# Side-chain replacements in a minibinder against a DUF7868 domain

The target is a DUF7868 domain-containing protein from Cytophagales.

Target sequence: MDLPQNAEQLGVSAEQLPVVGAGLRTSVRLTPAGRRYLAAAAGHAAPAQLYLTLENVHGTRDATVLNVYLVFSEAGEAGGERQLPAGSAALYGLRRASNPQGSNRAGLTLTFDITPLLAELRASPGLQNDGIRVSIIPDRPLPATSDIVIGRVSIFRML

Starting binder sequence: DKRLFVKSEKYKVLFLLNPEDPFANVVNNGRVFQLEVEPEGDEYVVKFRADDEPPQTFRLKKQ

Predicted starting complex, target first:
Amino acid sequence: MDLPQNAEQLGVSAEQLPVVGAGLRTSVRLTPAGRRYLAAAAGHAAPAQLYLTLENVHGTRDATVLNVYLVFSEAGEAGGERQLPAGSAALYGLRRASNPQGSNRAGLTLTFDITPLLAELRASPGLQNDGIRVSIIPDRPLPATSDIVIGRVSIFRML
Amino acid sequence: DKRLFVKSEKYKVLFLLNPEDPFANVVNNGRVFQLEVEPEGDEYVVKFRADDEPPQTFRLKKQ
């Protein structure tokens, strides 16, 4: 077990996001720290690991796998999108972590190392105003009454 | 908005904790891990649980 370290929030989404149907799209809005870090030229920013986090995920559909992507607009193609994978996570233990009578009711926290996507993030100028678009796609379409809720989507850096 | 970041190389899990309520559940390889951290003087008291195994407590000195 390593010593606890501080992480700095670079971006945060709206809260309490339901995952239904074909999935969820949300925007992770940059904080002032996130705007500065992503605007800095390479070699002038401190090195950092970047993490995309699905915080406080609640629900009962344990057999679900979430596939997570960062979404970028394609240059020179109207309406086109490019999705780069951030990672995938099976929701094993979701029901237990969501039990209001359990010892820990925080839901699941799912964290993905997105450091390899930093160059793409810095090359995407629309992010300063529109945030980082995230797509969260279940392995199978979910019913409209799906009880999977993501507390929020955040991006952090750690040095 | 700050978070505490705790890594376990043994279980290859990463915890991201809100300092105001520093506990989290994470999943890896079909196992659920729980972590709670409390600062106590010059130490962190870390309570850790893997699945249904008995909880463990670690005292880690701050540097």

All structures and changes in binding described here are computational predictions, not experimental observations.

## The binder's strands and the target's loops

Introducing threonine in place of Leu4, phenylalanine in place of Val32, leucine in place of Gln34 and tyrosine in place of Phe48 into the starting binder greatly decreases its predicted affinity. The variant cannot be placed reliably on the target. In the starting design, Val32 rests against target Tyr92 and Phe48 against target Met1, while the other two residues are peripheral. The larger side chains at 32 and 48 may crowd these contacts, but no replacement can be singled out.

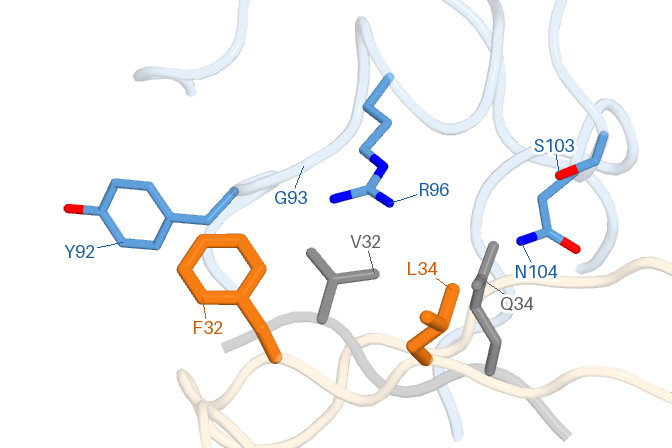
Phenylalanine in place of Val32 and leucine in place of Gln34 near target Tyr92, Arg96 and Asn104, with old side chains gray, new ones orange and target residues blue. Only one of the repeated predictions is pictured each time, with dashes for its possible hydrogen bonds; a bond that most other predictions lack is treated as absent in the text.

The binder is next altered by valine in place of Lys61, and its modelled grip on the target stays about as it was. Either side chain, on the sixth strand, only grazes target Leu3, which suggests that the charge matters little here. The starting design remains the running best.

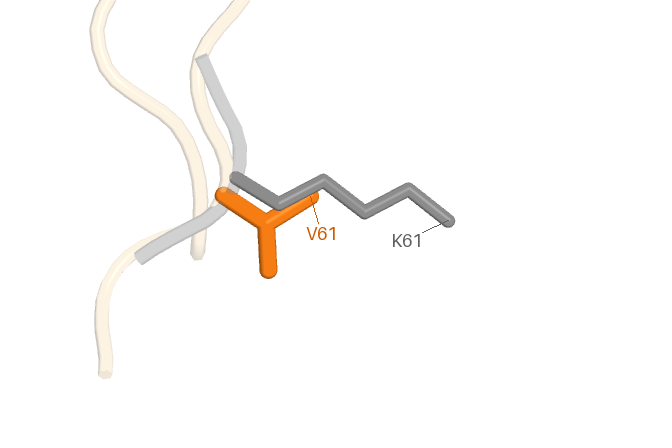
Valine in place of Lys61, with no target residue near enough to be drawn.

Consider serine in place of Val27, on the third strand. It helps predicted binding. The valine lies against target Tyr92 and Leu108; the serine keeps the Leu108 contact and forms a hydrogen bond to the backbone of Tyr92. A small hydroxyl group can satisfy a backbone polar group as valine cannot, and this apparently outweighs the loss of binder Asn25's hydrogen bond to target Asn104 and its contact with Leu108. The variant becomes the running best.

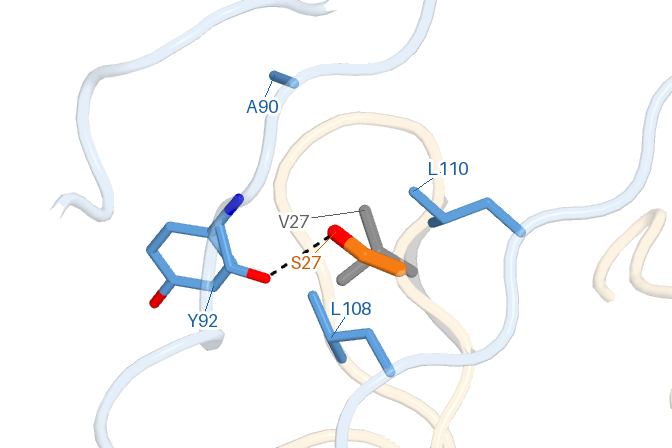
Serine in place of Val27, beside target Ala90, Tyr92, Leu108 and Leu110.

The combination of phenylalanine in place of Leu4, glutamate in place of Val6, serine in place of Asn25 and glutamine in place of Asp52 is likely a large setback. No dependable complex emerges. In the running best, Val6 meets target Met1 and Pro4, a nonpolar patch ill suited to a carboxylate, and Asp52 forms a salt bridge with target Arg96. Asn25 touches target Ala97 and hydrogen-bonds to the backbones of Gly107 and Thr109, and a shorter serine might not reach Gly107. Any of these changes could contribute.

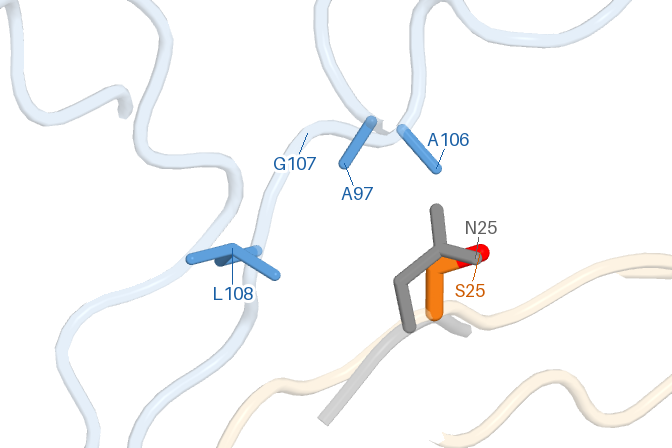
Serine in place of Asn25, laid onto the earlier design's pose near target Ala97, Gly107 and Leu108.

## The target's sheet and amino-terminal segment

Introducing threonine in place of Asp1, arginine in place of Lys7, glutamine in place of Leu16 and lysine in place of Leu35 sharply lowers predicted affinity. The binder's position becomes uncertain. The set removes Asp1's salt bridge with target Arg152 and puts polar groups where Leu16 meets target Phe156 and Leu35 meets target Met1. Those changes seem likelier causes than the arginine, since Lys7 bonds to target Asp2 through its backbone.

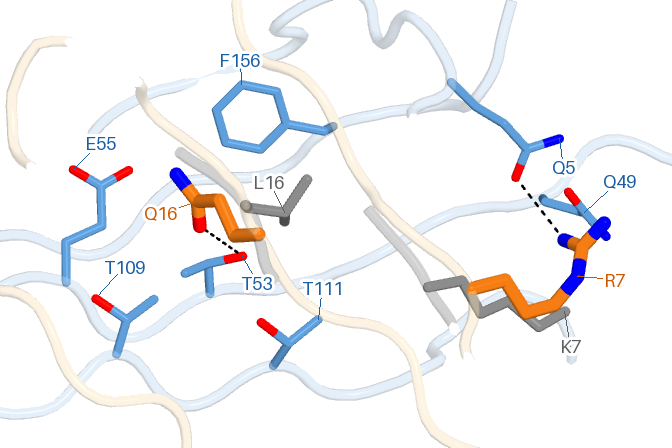
Glutamine in place of Leu16 and arginine in place of Lys7, with target Gln5, Thr53, Glu55 and Phe156.

The binder is altered by asparagine in place of Phe5, valine in place of Asn25, isoleucine in place of Gly30 and valine in place of Leu60. Its predicted grip is thereby greatly loosened, and no credible arrangement is found. In the running best, Phe5 pairs its backbone with target Gln5 and lays its ring against target Tyr51 and Met158, a surface asparagine would cover poorly. Valine at 25 also lacks a side-chain hydrogen-bond donor, while the remaining replacements add bulk near target Tyr92 and reduce it beside target Leu3.

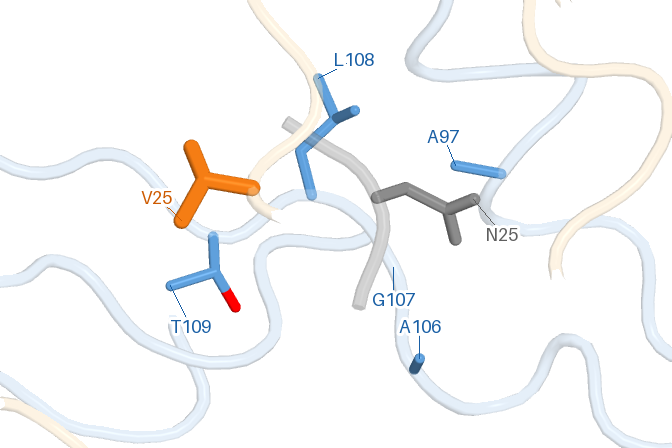
Valine in place of Asn25, superimposed on the earlier design's pose beside target Ala97, Gly107 and Thr109.

Tyrosine in place of Phe58, on the sixth strand, makes little difference to predicted binding. Both rings lie against target Met1, so the hydroxyl appears to be tolerated. Binder Asp51 gains a backbone hydrogen bond to target Arg96 without evident benefit, and the running best keeps its phenylalanine.

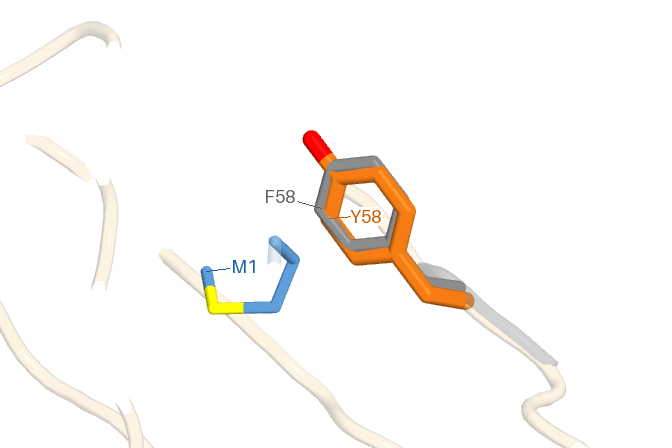
Tyrosine in place of Phe58, next to target Met1.

Methionine in place of Asp1, tyrosine in place of Phe5, glutamine in place of Leu14 and tryptophan in place of Arg31 are together likely a major setback. The variant has no well-defined position on the target. Phe5 and Leu14 both contact target Tyr51 in the running best, with Leu14 also reaching target Thr111. Adding polar groups at both positions may spoil this shared patch, although the other replacements, including a bulky ring near target Tyr92, are not tested separately.

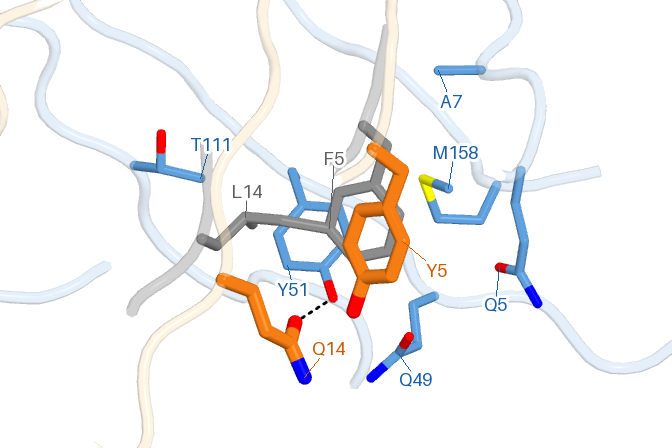
Tyrosine in place of Phe5 and glutamine in place of Leu14, near target Tyr51, Thr111 and Met158.

## Charged and polar residues around the interface

Introducing glutamate in place of Asp1, threonine in place of Val6, glutamine in place of Glu9 and histidine in place of Phe23 greatly decreases computed affinity. No trustworthy complex results, and the earlier contacts do not readily explain why. Glutamate keeps the charge facing target Arg152, and glutamine should relieve the repulsion between Glu9 and target Asp2. The cost may lie in the added polarity at 6, against target Met1 and Pro4, or at 23, against target Ala106.

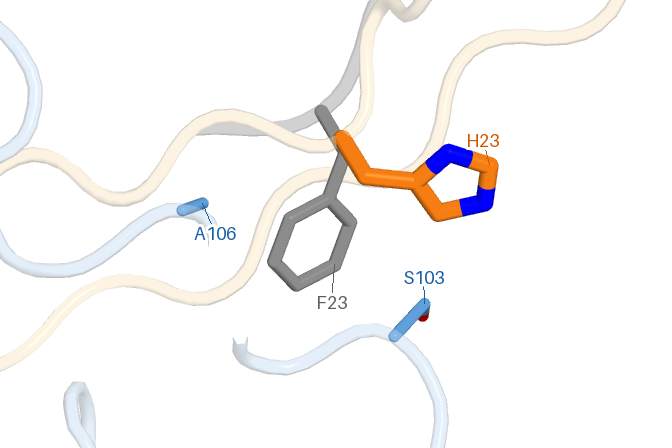
Histidine in place of Phe23, laid onto the earlier design's pose near target Ser103 and Ala106.

The binder is altered by methionine in place of Asp1, tyrosine in place of Arg3, glutamate in place of Asp51 and glycine in place of Asp52. Its modelled grip is thereby tightened, and all four are carried into the new running best. On the first strand, Arg3 forms a salt bridge with target Glu55 but sits close to the like charge of target Arg152. Tyr3 instead hydrogen-bonds to Arg152 and rests against target Ala7 and Phe156, keeping the backbone bond to Ala7. A neutral ring with a hydroxyl plausibly suits this mixture of charged and nonpolar neighbours.

The binder's Met1 and Gly52 make no lasting contact, so the salt bridges of both former aspartates disappear. Glu51, however, is longer than the aspartate it replaces and takes over the bridge to target Arg96, while also hydrogen-bonding to target Tyr92. The gain may come from either end of the interface, or both.

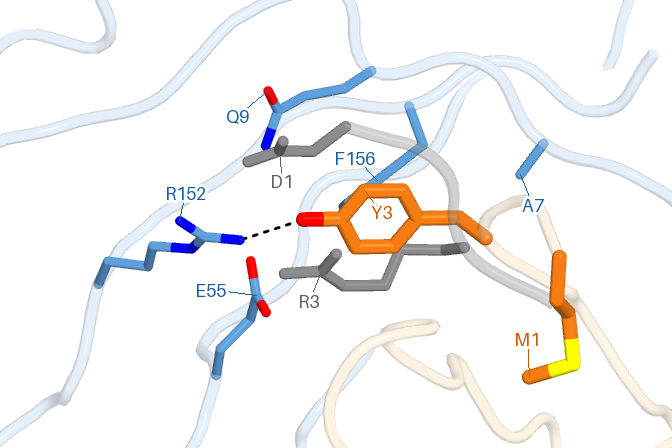
Tyrosine in place of Arg3 and methionine in place of Asp1, with target Ala7, Gln9, Glu55, Arg152 and Phe156.

Consider isoleucine in place of Leu4, asparagine in place of Leu14, lysine in place of Asn25 and serine in place of Arg31. Together they badly hurt predicted binding, leaving the complex unresolved. Leu4 now touches target Pro4 and Asn6, and a differently branched side chain may fit less well. Asparagine would weaken the nonpolar contact of position 14 with target Tyr51, and a long, charged lysine may not fit where Asn25 sits among target Ala97, Gly107 and Leu108.

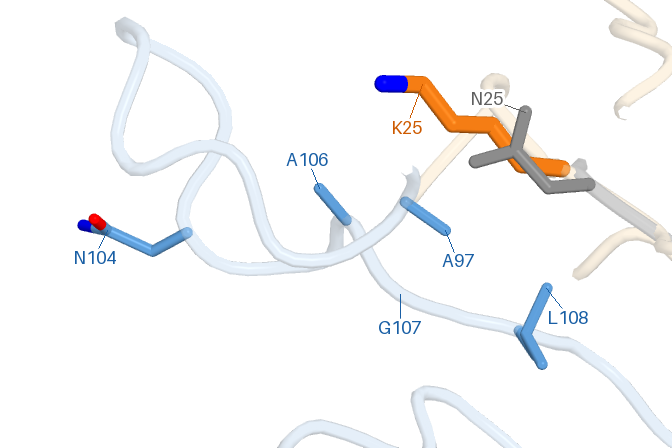
Lysine in place of Asn25, near target Ala97, Gly107 and Leu108.

## The binder's middle strands

Alanine in place of Leu16, on the second strand, is likely a large setback. The leucine spans target Thr53, Glu55 and Phe156, whereas alanine only brushes target Thr53, Thr109 and Thr111. Binder Tyr3 gains a hydrogen bond to Glu55, but Leu4 loses its contacts with target Pro4 and Asn6, and Lys7 no longer rests against target Asp2. In this sequence, the smaller side chain appears to unsettle the neighbouring first strand.

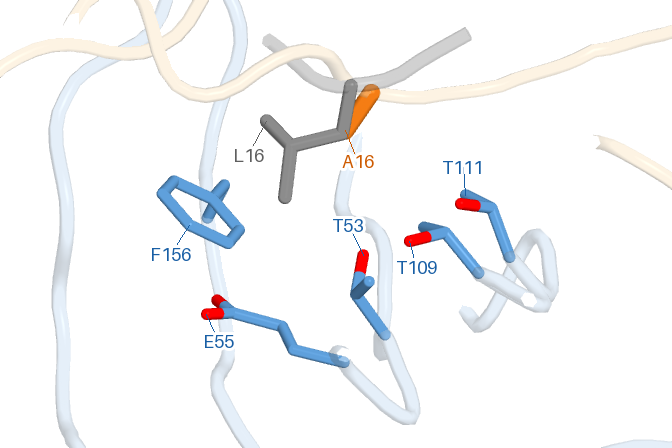
Alanine in place of Leu16, facing target Thr53, Glu55, Thr109, Thr111 and Phe156.

Introducing aspartate in place of Asn18 decreases predicted affinity. The asparagine, in a loop, lies just within reach of target Glu55 and Arg152, and the aspartate holds no stable contact. Repulsion from Glu55 may outweigh any attraction to Arg152. The first strand also suffers, with binder Leu4 losing target Pro4 and Asn6, and Phe5 losing target Ala7.

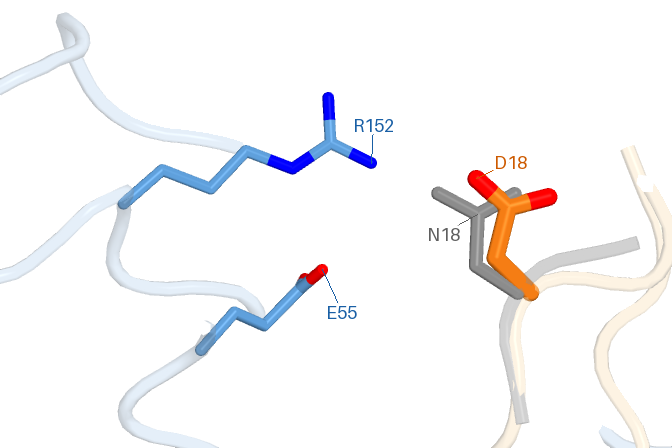
Aspartate in place of Asn18, near target Glu55 and Arg152.

The binder is altered by leucine in place of Val32, on the fourth strand, and its predicted grip tightens. The valine contacts target Tyr92, while the longer leucine lies against Arg96 in a target helix. Binder Glu51 now rests against Tyr92, and Phe23 loses a contact with target Ser103. Leucine plausibly complements the aliphatic part of the arginine while leaving Tyr92 accessible to Glu51. This variant becomes the running best.

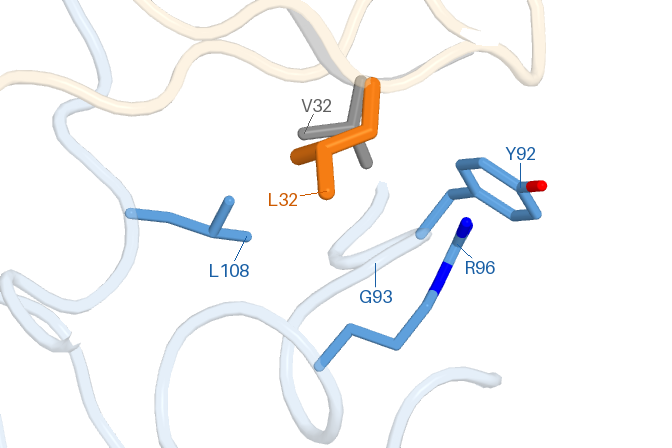
Leucine in place of Val32, among target Tyr92, Gly93, Arg96 and Leu108.

Phenylalanine in place of Tyr3, glutamate in place of Lys7, phenylalanine in place of Asn25 and alanine in place of Leu60 severely hurt computed binding. The variant finds no convincing orientation. Each replacement has a possible cost: position 3 loses the hydroxyl that bonds to target Arg152, position 7 brings negative charge near target Asp2, position 25 trades its amide for a bulky ring, and position 60 offers less surface to target Met1 and Pro4.

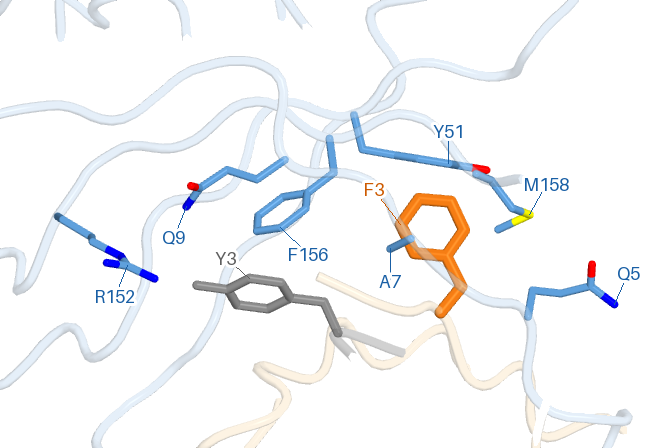
Phenylalanine in place of Tyr3, overlaid on the earlier design's pose with target Ala7, Arg152 and Phe156.

Glutamate in place of Lys2, asparagine in place of Phe23, isoleucine in place of Val26 and glutamate in place of Leu32 are jointly likely to be a large setback. No reliable complex is obtained. Lys2 and Val26 are marginal contacts in the running best, but Phe23 lies against target Asn104 and Ala106, and Leu32 against target Arg96. Glutamate at 32 could in principle pair with that arginine, but any such benefit fails to offset the rest, perhaps because nonpolar contact is lost.

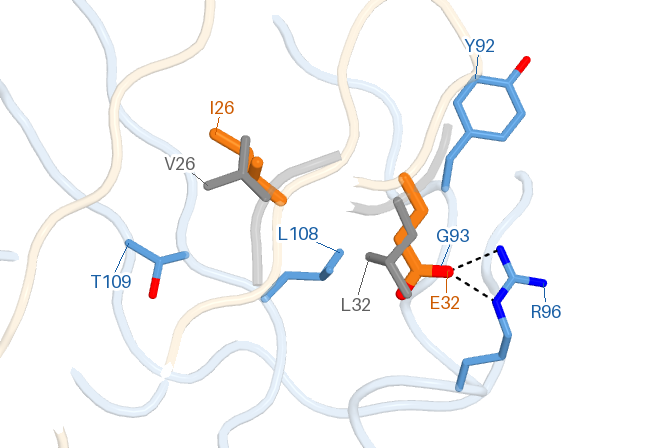
Glutamate in place of Leu32 and isoleucine in place of Val26, with target Tyr92, Arg96, Leu108 and Thr109.

## The binder's first strand and its neighbours

Introducing isoleucine in place of Val6, alanine in place of Ser8, alanine in place of Leu16 and arginine in place of Lys47 increases predicted affinity, and the set enters the running best. Ile6 keeps the contacts with target Met1 and Pro4, and Ala8 keeps that with Met1, so both present a more hydrophobic surface to the same patch. Position 47 stays clear of the target. Ala16 again gives up target Glu55 and Phe156 and only skims the nearby threonines.

On its own, that alanine is predicted to be very harmful, so its effect evidently depends on the surrounding sequence, which now also includes Leu32. A better fit around target Met1 may compensate, but the contacts do not establish this.

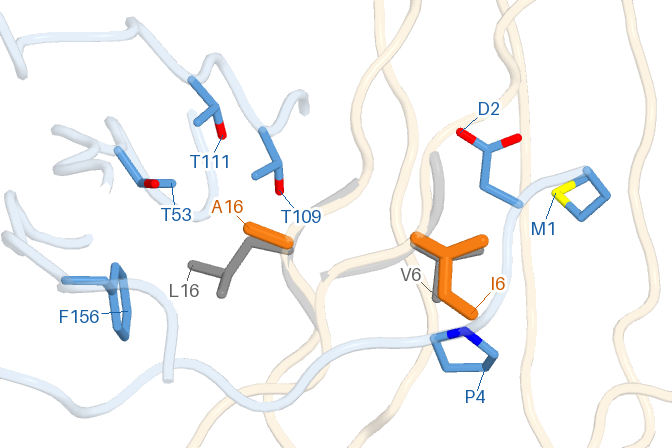
Alanine in place of Leu16 and isoleucine in place of Val6, with target Met1, Pro4, Thr53 and Phe156.

The binder is altered by isoleucine in place of Lys2, which greatly loosens its modelled grip. The lysine now lies against target Leu159, whereas the isoleucine meets target Gln5. Binder Met1 and Tyr3 lose their backbone bonds to target Gln9 and Ala7, respectively, and Tyr3 loses its hydrogen bond to target Glu55. New nonpolar contacts by binder Tyr3, Leu4 and Leu60 do not make up for this, suggesting that strand pairing matters more here. The replacement is not kept.

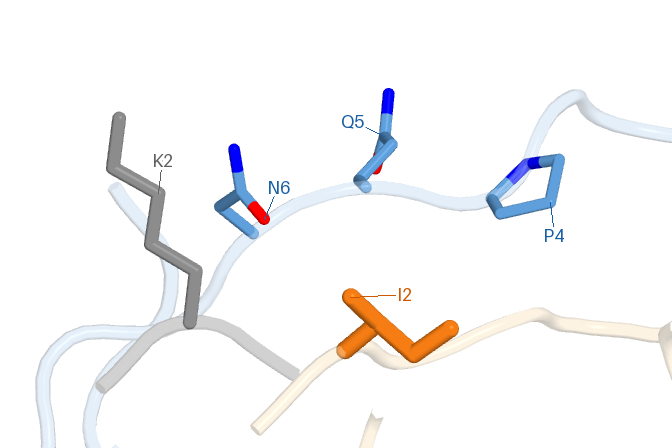
Isoleucine in place of Lys2 near target Pro4, Gln5 and Asn6, with the old binder laid onto the new pose.

Consider isoleucine in place of Lys2, serine in place of Glu9, aspartate in place of Asn18 and arginine in place of Glu36. They greatly impair predicted binding, and the binder's placement becomes uncertain. The replacements at 2 and 18 are each unfavourable when modelled alone and may be so again. Removing the negative charge near target Asp2 does not rescue the variant, and Glu36 has no consistent target contact to lose.

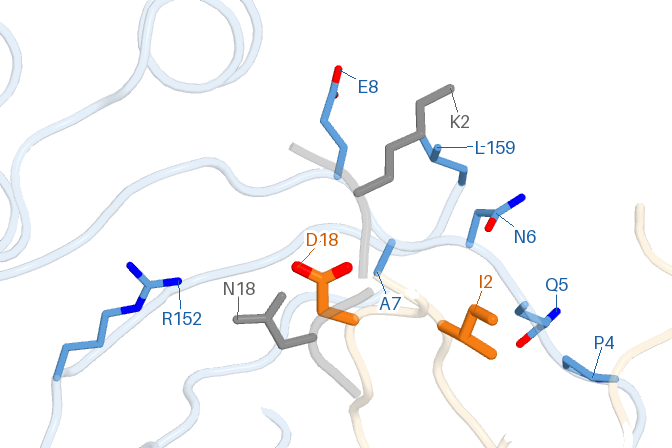
Isoleucine in place of Lys2 and aspartate in place of Asn18, laid onto the earlier design's pose near target Asn6, Arg152 and Leu159.

## What the target asks of a binder

The best design overall carries Met1, Tyr3, Ile6, Ala8, Ala16, Ser27, Leu32, Arg47, Glu51 and Gly52. It is predicted to bind far better than the starting design, and its interface is modelled with confidence.

Best binder sequence: MKYLFIKAEKYKVLFALNPEDPFANVSNNGRLFQLEVEPEGDEYVVRFRAEGEPPQTFRLKKQ

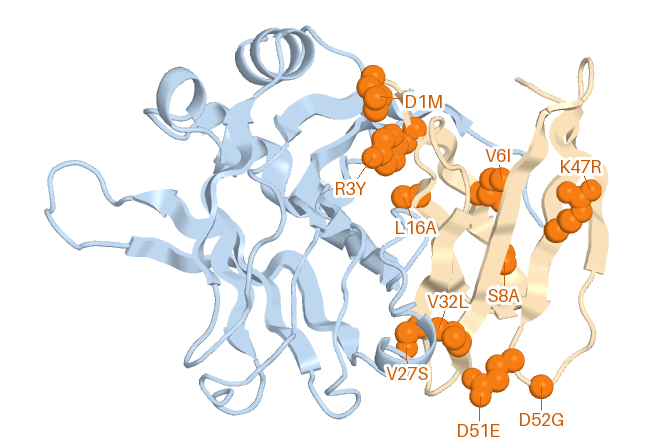
The whole final complex, with the target pale blue, the binder pale orange and the side chains that differ from the start as orange spheres.

The predictions favor an extended strand in which binder residues 1, 3, 5 and 7 pair their backbones with target Gln9, Ala7, Gln5 and Asp2. Along it, they favor lysine over isoleucine at 2, a ring with a hydroxyl at 3 to meet target Glu55, Arg152 and Phe156, and a nonpolar ring at 5, which joins Leu14 against target Tyr51. The target's Met1 and Pro4 are best met by hydrophobic side chains, supplied by binder positions 4, 6, 8, 35, 44, 48, 58 and 60.

At the other end of the interface, the favored design has a compact amide at 25 for the backbone of target Gly107, a small hydroxyl at 27 for the backbone of target Tyr92, and leucine at 32 with glutamate at 51 around target Arg96. Binder Asp21 adds a salt bridge to target Arg105. Only the preferences at 2, 27 and 32 among these rest on single replacements.

The predictions argue against disturbing the strand pairing, placing aspartate at 18, or shrinking position 16 without accompanying changes. Replacing Asn25 and putting polar groups on the nonpolar patches also appear unfavourable, though that evidence comes only from combined replacements.